Substitutions in a minibinder against a Nonlabens thioesterase superfamily protein

The starting design was a helical minibinder of 73 residues that rested its first and third helices against a thioesterase superfamily protein from Nonlabens. The structures and the changes in binding described here were all predicted, and none was measured.

Target sequence: MKEELPIYSKELFVTDEHIDQNGHVNNVIYVQWVNDIALEHWFSKSNQKQQKEVLWFLVKHTINYKSQAVIGDRIIIKTQVGRATNVRYERLVNIYNADSNQLLASSKTDWCAVNPDGKIIKISQEIRDLFEVK

Starting design: QNADEALKILLDLANELALNFGSFEDYEAMYRKIMKQLEAGAQSDDPKKREKYRDIAEDARFLFEFIEAAHNQ

Predicted complex (target, then binder):
């Protein structure tokens, strides 16, 4: 992750609901966590007008599973935006065991912005500043 | 400038298709024509032109992939 860009993070504990029949966090749960923190970061930085006028659509998700997690593990999830073009905004998410600092999963997502009429819109500098300015 | 107009054309066409106007075949034909122009500009000796055309080419590919996926469903 780039040092100059703001990082948004959250912690959680692995519970029974996260675990598959092998006793480890289901890979789909990591995908859910990536989607959750992306939306949480957006809501933490945007106001209600921006949230009404800009809807984010996930277009592509690449995730690499590095290590397993088990019930009771403390998880820290860290995210920042990546490269943007006029219509595409990249987001990076890393998921760690918060006690060992082991990387559990790493993902990249590509998003587009859509207005309430359903039209794809350019990503404004105002919106980029929410994520890129400390 | 040509690259900015190219993106506007493709974005307008993509949104017409999202609203069920026009045809994917017309969008694809325009996309391929515009991509040839963007890729040529991405080979420019001028670093500013090269960077701008590369960025808009990425926008165009991203839009096409999104629209193509929606069309094939």
């Amino acid at each position: 992750m780039k040092e100059e860009l703001p990082i948004y993070s959250k912690e959680l504990f692995v519970t029974d609901e996260h675990i598959d029949q092998n006793g480890h966090v289901n890979n789909v749960i990591y995908v859910q966590w990536v989607n959750d923190i992306a939306l949480e970061h957006w809501f933490s930085k945007s106001n209600q007008k921006q949230q009404k006028e800009v809807l984010w659509f996930l277009v592509k998700h690449t995730i690499n599973y590095k290590s397993q997690a088990v019930i009771g593990d403390r998880i820290i999830i860290k995210t920042q935006v990546g490269r943007a073009t006029n219509v595409r905004y990249e987001r990076l998410v890393n998921i760690y065991n918060a006690d060992s600092n082991q990387l559990l999963a790493s993902s990249k997502t590509d998003w587009c912005a859509v207005n309430p009429d359903g039209k794809i819109i350019k990503i404004s500098q105002e919106i980029r500043d929410l994520f890129e300015v400390k | 400038q040509n690259a900015d107009e190219a993106l506007k054309i493709l974005l307008d066409l993509a949104n017409e298709l999202a609203l069920n106007f026009g045809s994917f075949e017309d969008y694809e034909a325009m996309y391929r024509k515009i991509m040839k122009q963007l890729e040529a500009g991405a080979q420019s000796d001028d670093p500013k032109k090269r960077e701008k055309y590369r960025d808009i080419a990425e926008d165009a590919r991203f839009l096409f992939e999104f629209i193509e996926a929606a069309h094939n469903q």

On the binder's third helix, Asp55 and Glu58 formed salt bridges with target Arg83, and Asp59 hydrogen bonded to the target loop of Thr85, Asn86 and Val87. Further along, Phe62, Leu63 and Phe66 covered a hydrophobic patch made by target Val59, Val87, Cys112 and Ile120. From the first helix, Leu7 met target Asn86, while Leu11 and Asn15 met target Ile120. This design served as the running best until another outperformed it, and every substitution was made in the binder.

Changing aspartate 59 to glutamate decreased predicted affinity. The longer side chain kept the charge and the hydrogen bonds to target Thr85, Asn86 and Val87, although binder Glu58 lost contact with Thr85. The contacts explained little, but the extra methylene may have made the fit against the loop less comfortable.

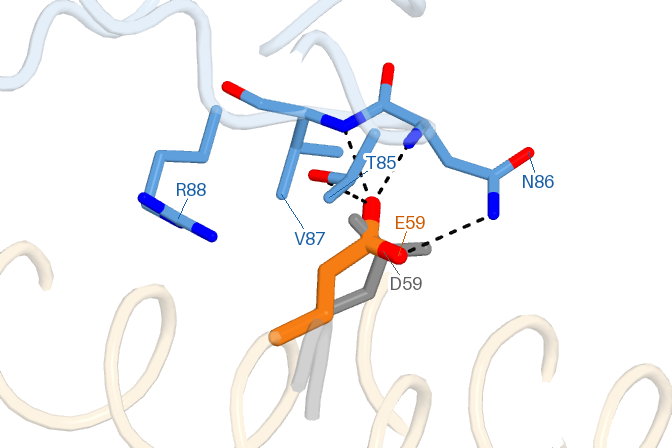
Aspartate 59 to glutamate beside target Thr85 to Arg88, with the old side chain gray, the new one orange and target residues blue. These views use one predicted model apiece and draw its polar contacts as dashes; the text follows the consensus of the predictions, so the two can differ.

Asparagine 15 to tyrosine, together with leucine 63 to arginine, was predicted to weaken binding greatly. Asn15 had hydrogen bonded to the backbone of target Ile120, and Leu63 had lain against target Val87 and Ile120. The new binder could not be placed reliably. Burying a charge and replacing a small amide with a ring were both plausible causes.

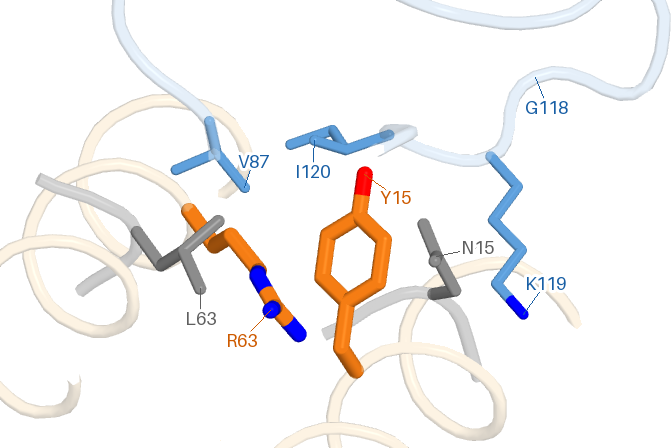
Asparagine 15 to tyrosine and leucine 63 to arginine, with target Val87, Gly118, Lys119 and Ile120.

The design carrying phenylalanine 66 to glutamate underperformed in silico. The ring had covered target Val59 and Ile120, whereas the glutamate only grazed Val59. A carboxylate is costly to take out of water, and these aliphatic side chains probably offered it little in return.

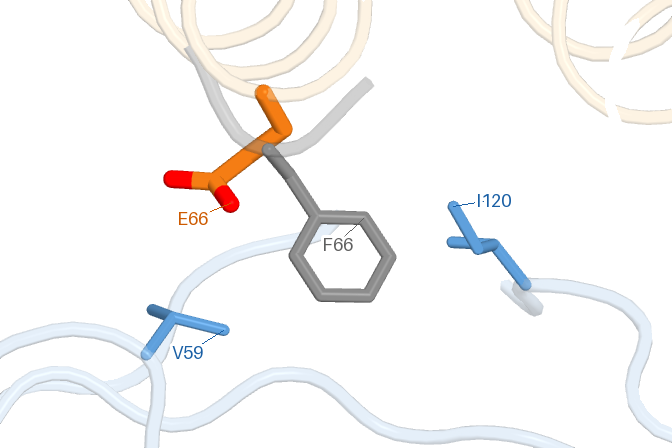
Phenylalanine 66 to glutamate, with target Val59 and Ile120.

With alanine 18 to proline and glutamate 58 to serine, predicted affinity decreased. Ser58 hydrogen bonded to target Arg88 but gave up the salt bridge to target Arg83, which paired with binder Glu51 instead. Pro18 lost the alanine's faint contact with target Gly118 and may have distorted the first helix. Either substitution could have been responsible.

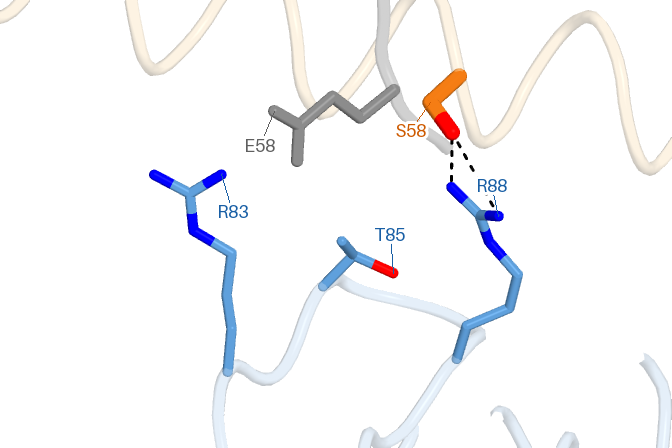
Glutamate 58 to serine, with target Arg83, Thr85 and Arg88.

Combining aspartate 59 to threonine with phenylalanine 66 to valine was predicted to weaken binding. Thr59 touched target Thr85 without any of the aspartate's hydrogen bonds, and Val66 reached target Val59 but not Ile120. Both the polar and the hydrophobic parts of the interface had thinned, so their shares in the loss could not be separated.

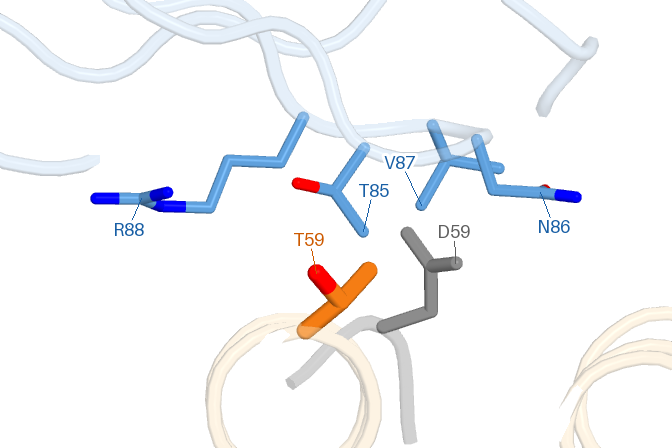
Aspartate 59 to threonine, with target Thr85, Asn86, Val87 and Arg88.

Aspartate 59 to tryptophan brought a large decrease in predicted affinity. No dependable placement of the binder emerged. A bulky indole presumably could neither fit where the aspartate had met the target loop nor accept the same hydrogen bonds.

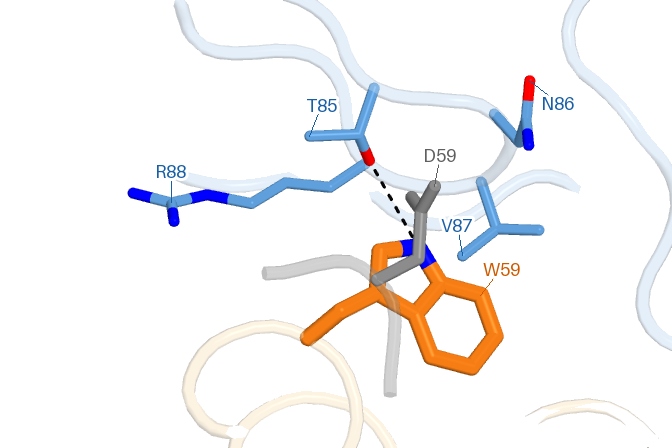
Aspartate 59 to tryptophan, with target Thr85, Asn86, Val87 and Arg88.

Changing leucine 11 to isoleucine left predicted affinity about the same. The side chain exchanged its contact with target Ile120 for contacts with target Val87 and Lys122, apparently an even trade between aliphatic residues of equal size. The running best kept its leucine.

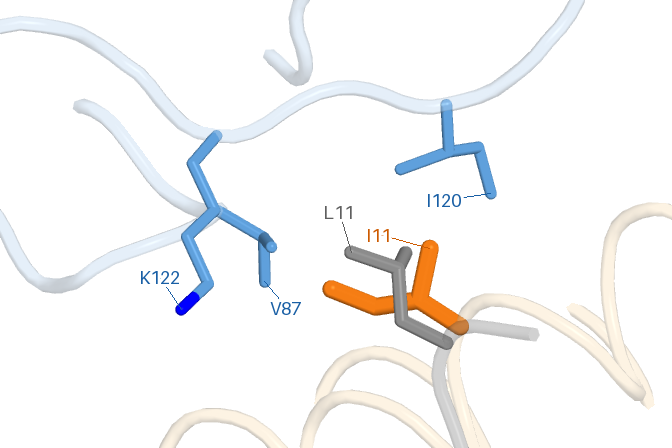
Leucine 11 to isoleucine, with target Val87, Ile120 and Lys122.

The design with alanine 6 to leucine and phenylalanine 21 to glutamate outperformed the starting design in silico and became the running best. Neither position, one in the first helix and the other in a loop, held a lasting contact with the target before or after, so direct contacts did not explain the gain. Either substitution may have helped the binder's own fold, and both were carried forward.

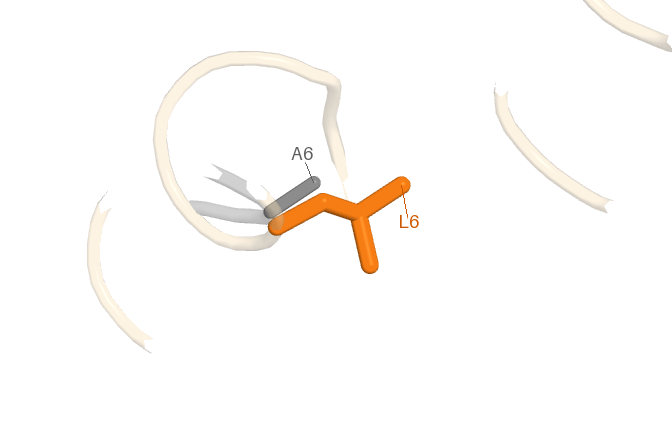
Alanine 6 to leucine, with no target residue near enough to be drawn.

Asparagine 15 to tyrosine, paired with leucine 19 to glutamate, sharply decreased predicted affinity relative to the new running best. Tyr15 lay against target Ile121, abandoning Lys119 and the backbone hydrogen bond to Ile120. Glu19 lost the leucine's light contact with target Asp117 and Lys119. Both designs containing Tyr15 had fared very poorly, which suggested that the small amide mattered, although the tyrosine had not been tested alone.

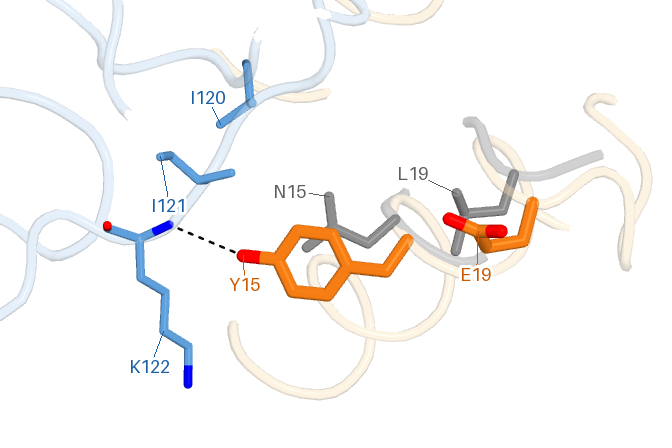
Asparagine 15 to tyrosine and leucine 19 to glutamate, with target Ile120, Ile121 and Lys122 and the old binder overlaid on the new pose.

Phenylalanine 66 to tyrosine made no appreciable difference to predicted binding and was not kept. In the running best, the ring contacted target Val59, Cys112 and Ile120. Tyrosine preserved these contacts and added target Phe57. The aromatic ring seemed to be the useful feature, with the hydroxyl merely tolerated.

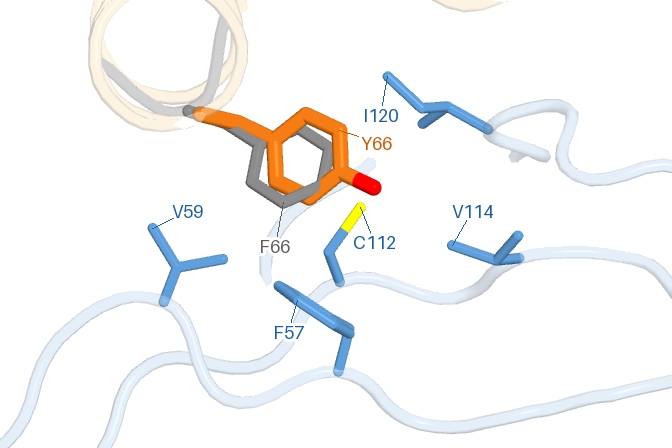
Phenylalanine 66 to tyrosine, with target Phe57, Val59, Cys112, Val114 and Ile120.

A design joining leucine 7 to isoleucine with glutamate 58 to serine underperformed by a wide margin in silico. Glu58 in the running best formed salt bridges with both target Arg83 and Arg88, and serine offered only a hydrogen bond to Arg88. Ile7 scarcely reached target Asn86, and binder Asp59 lost its bond to the backbone of target Val87. Lost charge pairing and a looser hold on the loop may both have contributed.

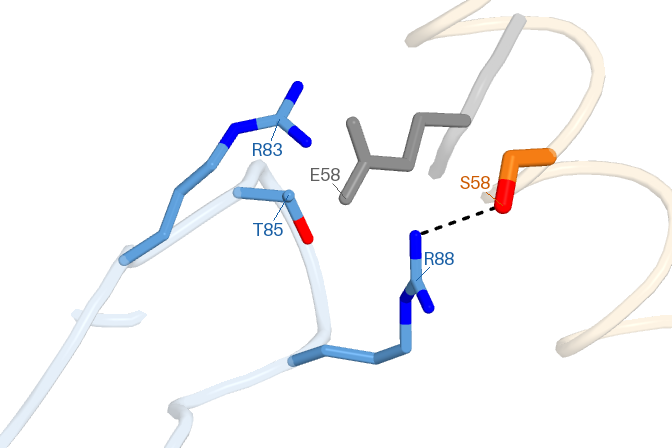
Glutamate 58 to serine, with target Arg83, Thr85 and Arg88.

Predicted affinity decreased with glutamate 58 to lysine and glutamate 65 to aspartate. Lys58 lost the salt bridges and only brushed target Arg88, as might be expected of a positive side chain near arginines. The shorter Asp65 lost a marginal contact with target Lys60, and binder Asp59 no longer hydrogen bonded to target Asn86. The charge reversal was a plausible cause, but it was not isolated.

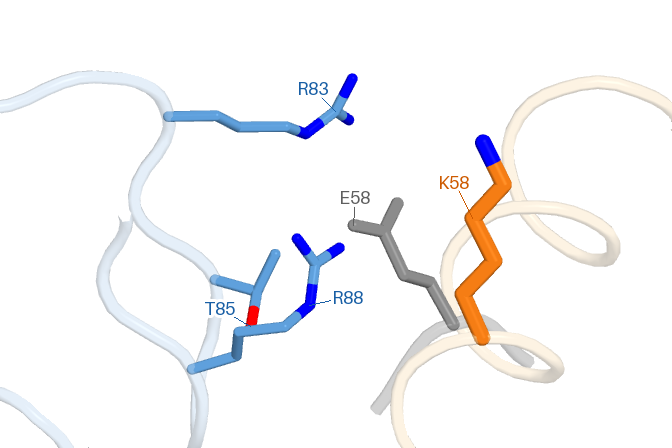
Glutamate 58 to lysine, with target Arg83, Thr85 and Arg88.

The substitution of leucine 11 to tyrosine was predicted to weaken binding. Tyr11 kept the contact with target Ile120, bonded to its backbone and also reached target Val87 and Lys122. However, binder Leu7 left target Asn86, and binder Asp59 lost its bond to that residue's backbone. The larger ring seemed to gain its contacts at the expense of those along the loop.

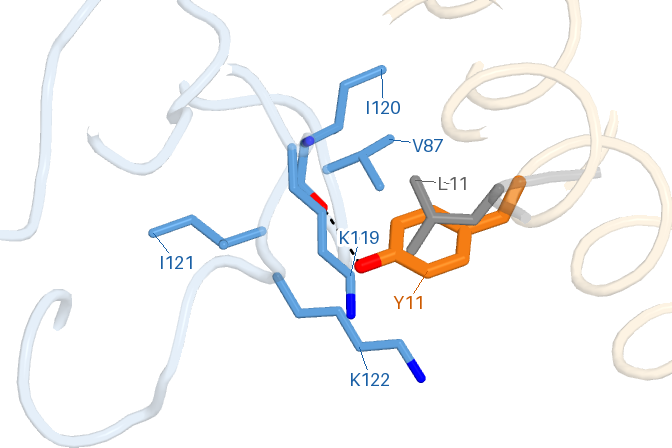
Leucine 11 to tyrosine, with target Val87 and Lys119 to Lys122.

Leucine 7 to tyrosine caused a steep decrease in predicted affinity. The ring touched target Val87 as well as Asn86, but binder Asp59 and Leu63 both lost close contact with Val87. As at position 11, a bulkier residue on the first helix may have kept the third helix from seating fully.

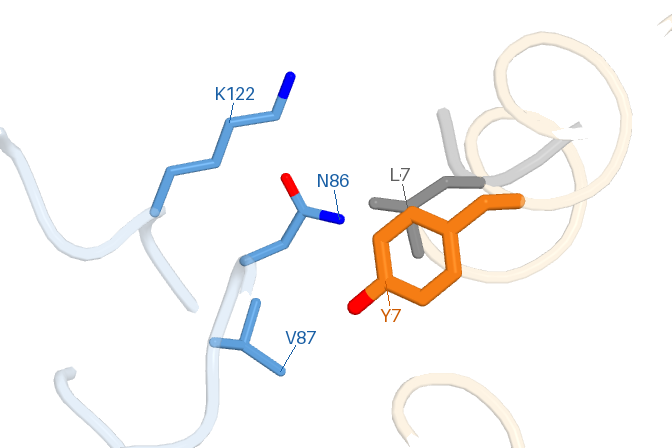
Leucine 7 to tyrosine, with target Asn86, Val87 and Lys122.

Changing leucine 63 to glutamate was predicted to weaken binding severely. The side chain left target Val87 and Ile120 for the polar Thr85 and Asn86, hydrogen bonding to the latter. The whole binder shifted, disrupting contacts of the first helix and bringing its Lys52 near the likewise positive target Arg83. The hydrophobic patch apparently could not accommodate the charge.

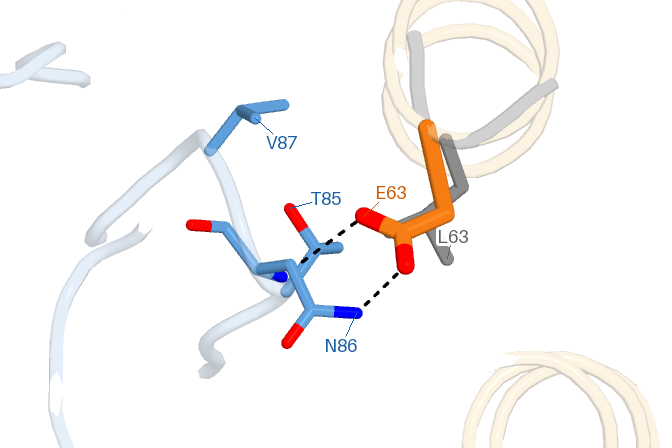
Leucine 63 to glutamate, with target Thr85, Asn86 and Val87 and the old binder overlaid on the new pose.

With glutamate 58 to glutamine and glutamate 65 to tryptophan, the design greatly underperformed in silico. Gln58 made a hydrogen bond to target Arg88 in place of the salt bridges, while Trp65 lay more fully against target Lys60. Glutamine resembles glutamate in shape but is neutral, so the result fitted a need for negative charge at position 58, though the tryptophan could also have done harm.

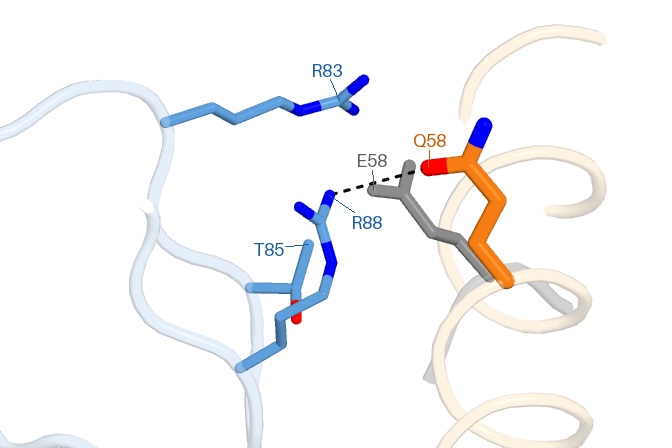
Glutamate 58 to glutamine, with target Arg83, Thr85 and Arg88.

Leucine 17 to valine increased predicted affinity, and this design became the running best. Neither side chain made a persistent contact with the target, but nearby binder Leu19 now rested against target Lys119, which it had only grazed before. The benefit may have been indirect, through a small adjustment near the end of the first helix.

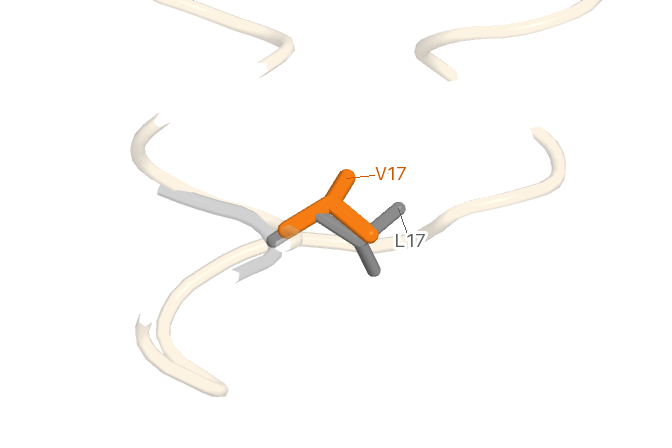
Leucine 17 to valine, with no target residue near enough to be drawn.

Lysine 8 to serine and isoleucine 56 to serine together decreased predicted affinity. Ser8 gained a hydrogen bond to target Lys122, and Ser56, like the isoleucine, only skimmed target Asn86. Elsewhere, binder Leu63 lost target Val87 and binder Phe66 lost target Val59, which may have outweighed the new bond.

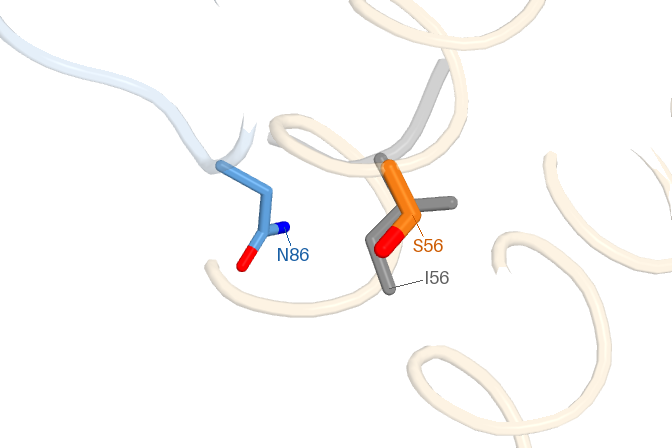
Isoleucine 56 to serine, with target Asn86.

On its own, isoleucine 56 to serine also underperformed the running best in silico, so this substitution was enough to do harm. It lost only a faint contact with target Asn86, which hardly explained the outcome. The isoleucine may have supported the binder's helices near Asp59 in a way that a small polar residue could not.

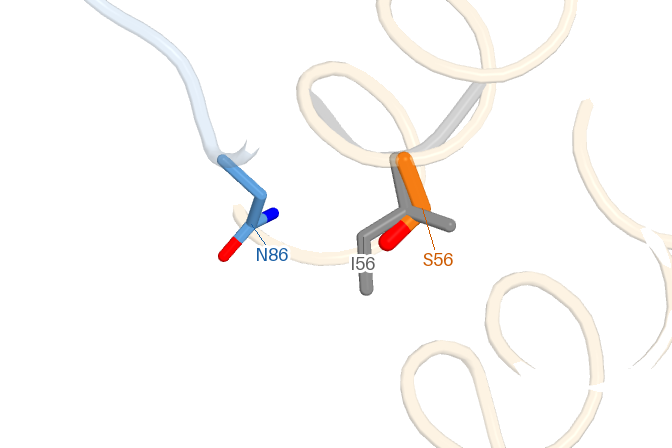
Isoleucine 56 to serine as a single substitution, with target Asn86.

The best design overall carried alanine 6 to leucine, leucine 17 to valine and phenylalanine 21 to glutamate. It far outperformed the starting design in silico, and its interface was modelled with confidence, although none of the substituted residues made a steady contact with the target.

Final design: QNADELLKILLDLANEVALNEGSFEDYEAMYRKIMKQLEAGAQSDDPKKREKYRDIAEDARFLFEFIEAAHNQ

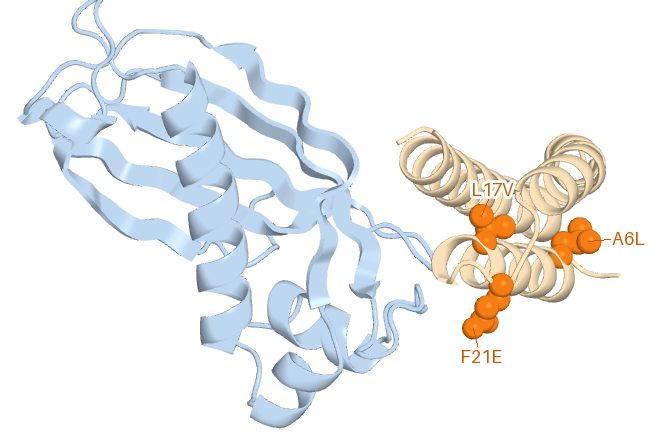
The final complex, with the target pale blue, the binder pale orange and side chains that differ from the start as orange spheres.

The predictions favored a binder that met the target's Arg83 to Arg88 stretch with acidic residues and the adjoining hydrophobic patch with nonpolar ones. At binder position 59, the short carboxylate of aspartate suited the loop better than glutamate, threonine or tryptophan. Glutamate at 58 paired with both target arginines, and every design replacing it underperformed, though always alongside another substitution. The patch was best served by leucine at 63 and by phenylalanine or tyrosine at 66. Binder Asp55 and Phe62 also formed part of the interface but were never varied.

On the first helix, the predictions favored leucine at 7, leucine or isoleucine at 11 and, less certainly, asparagine at 15 for its bond to the backbone of target Ile120. They also favored keeping binder Leu6, Val17 and Glu21 away from the contact surface and Ile56 at its edge. They disfavored charges facing the hydrophobic patch, bulky rings at positions 7, 11 and 59, and new contacts gained by loosening the hold on the target's Thr85 to Val87 loop.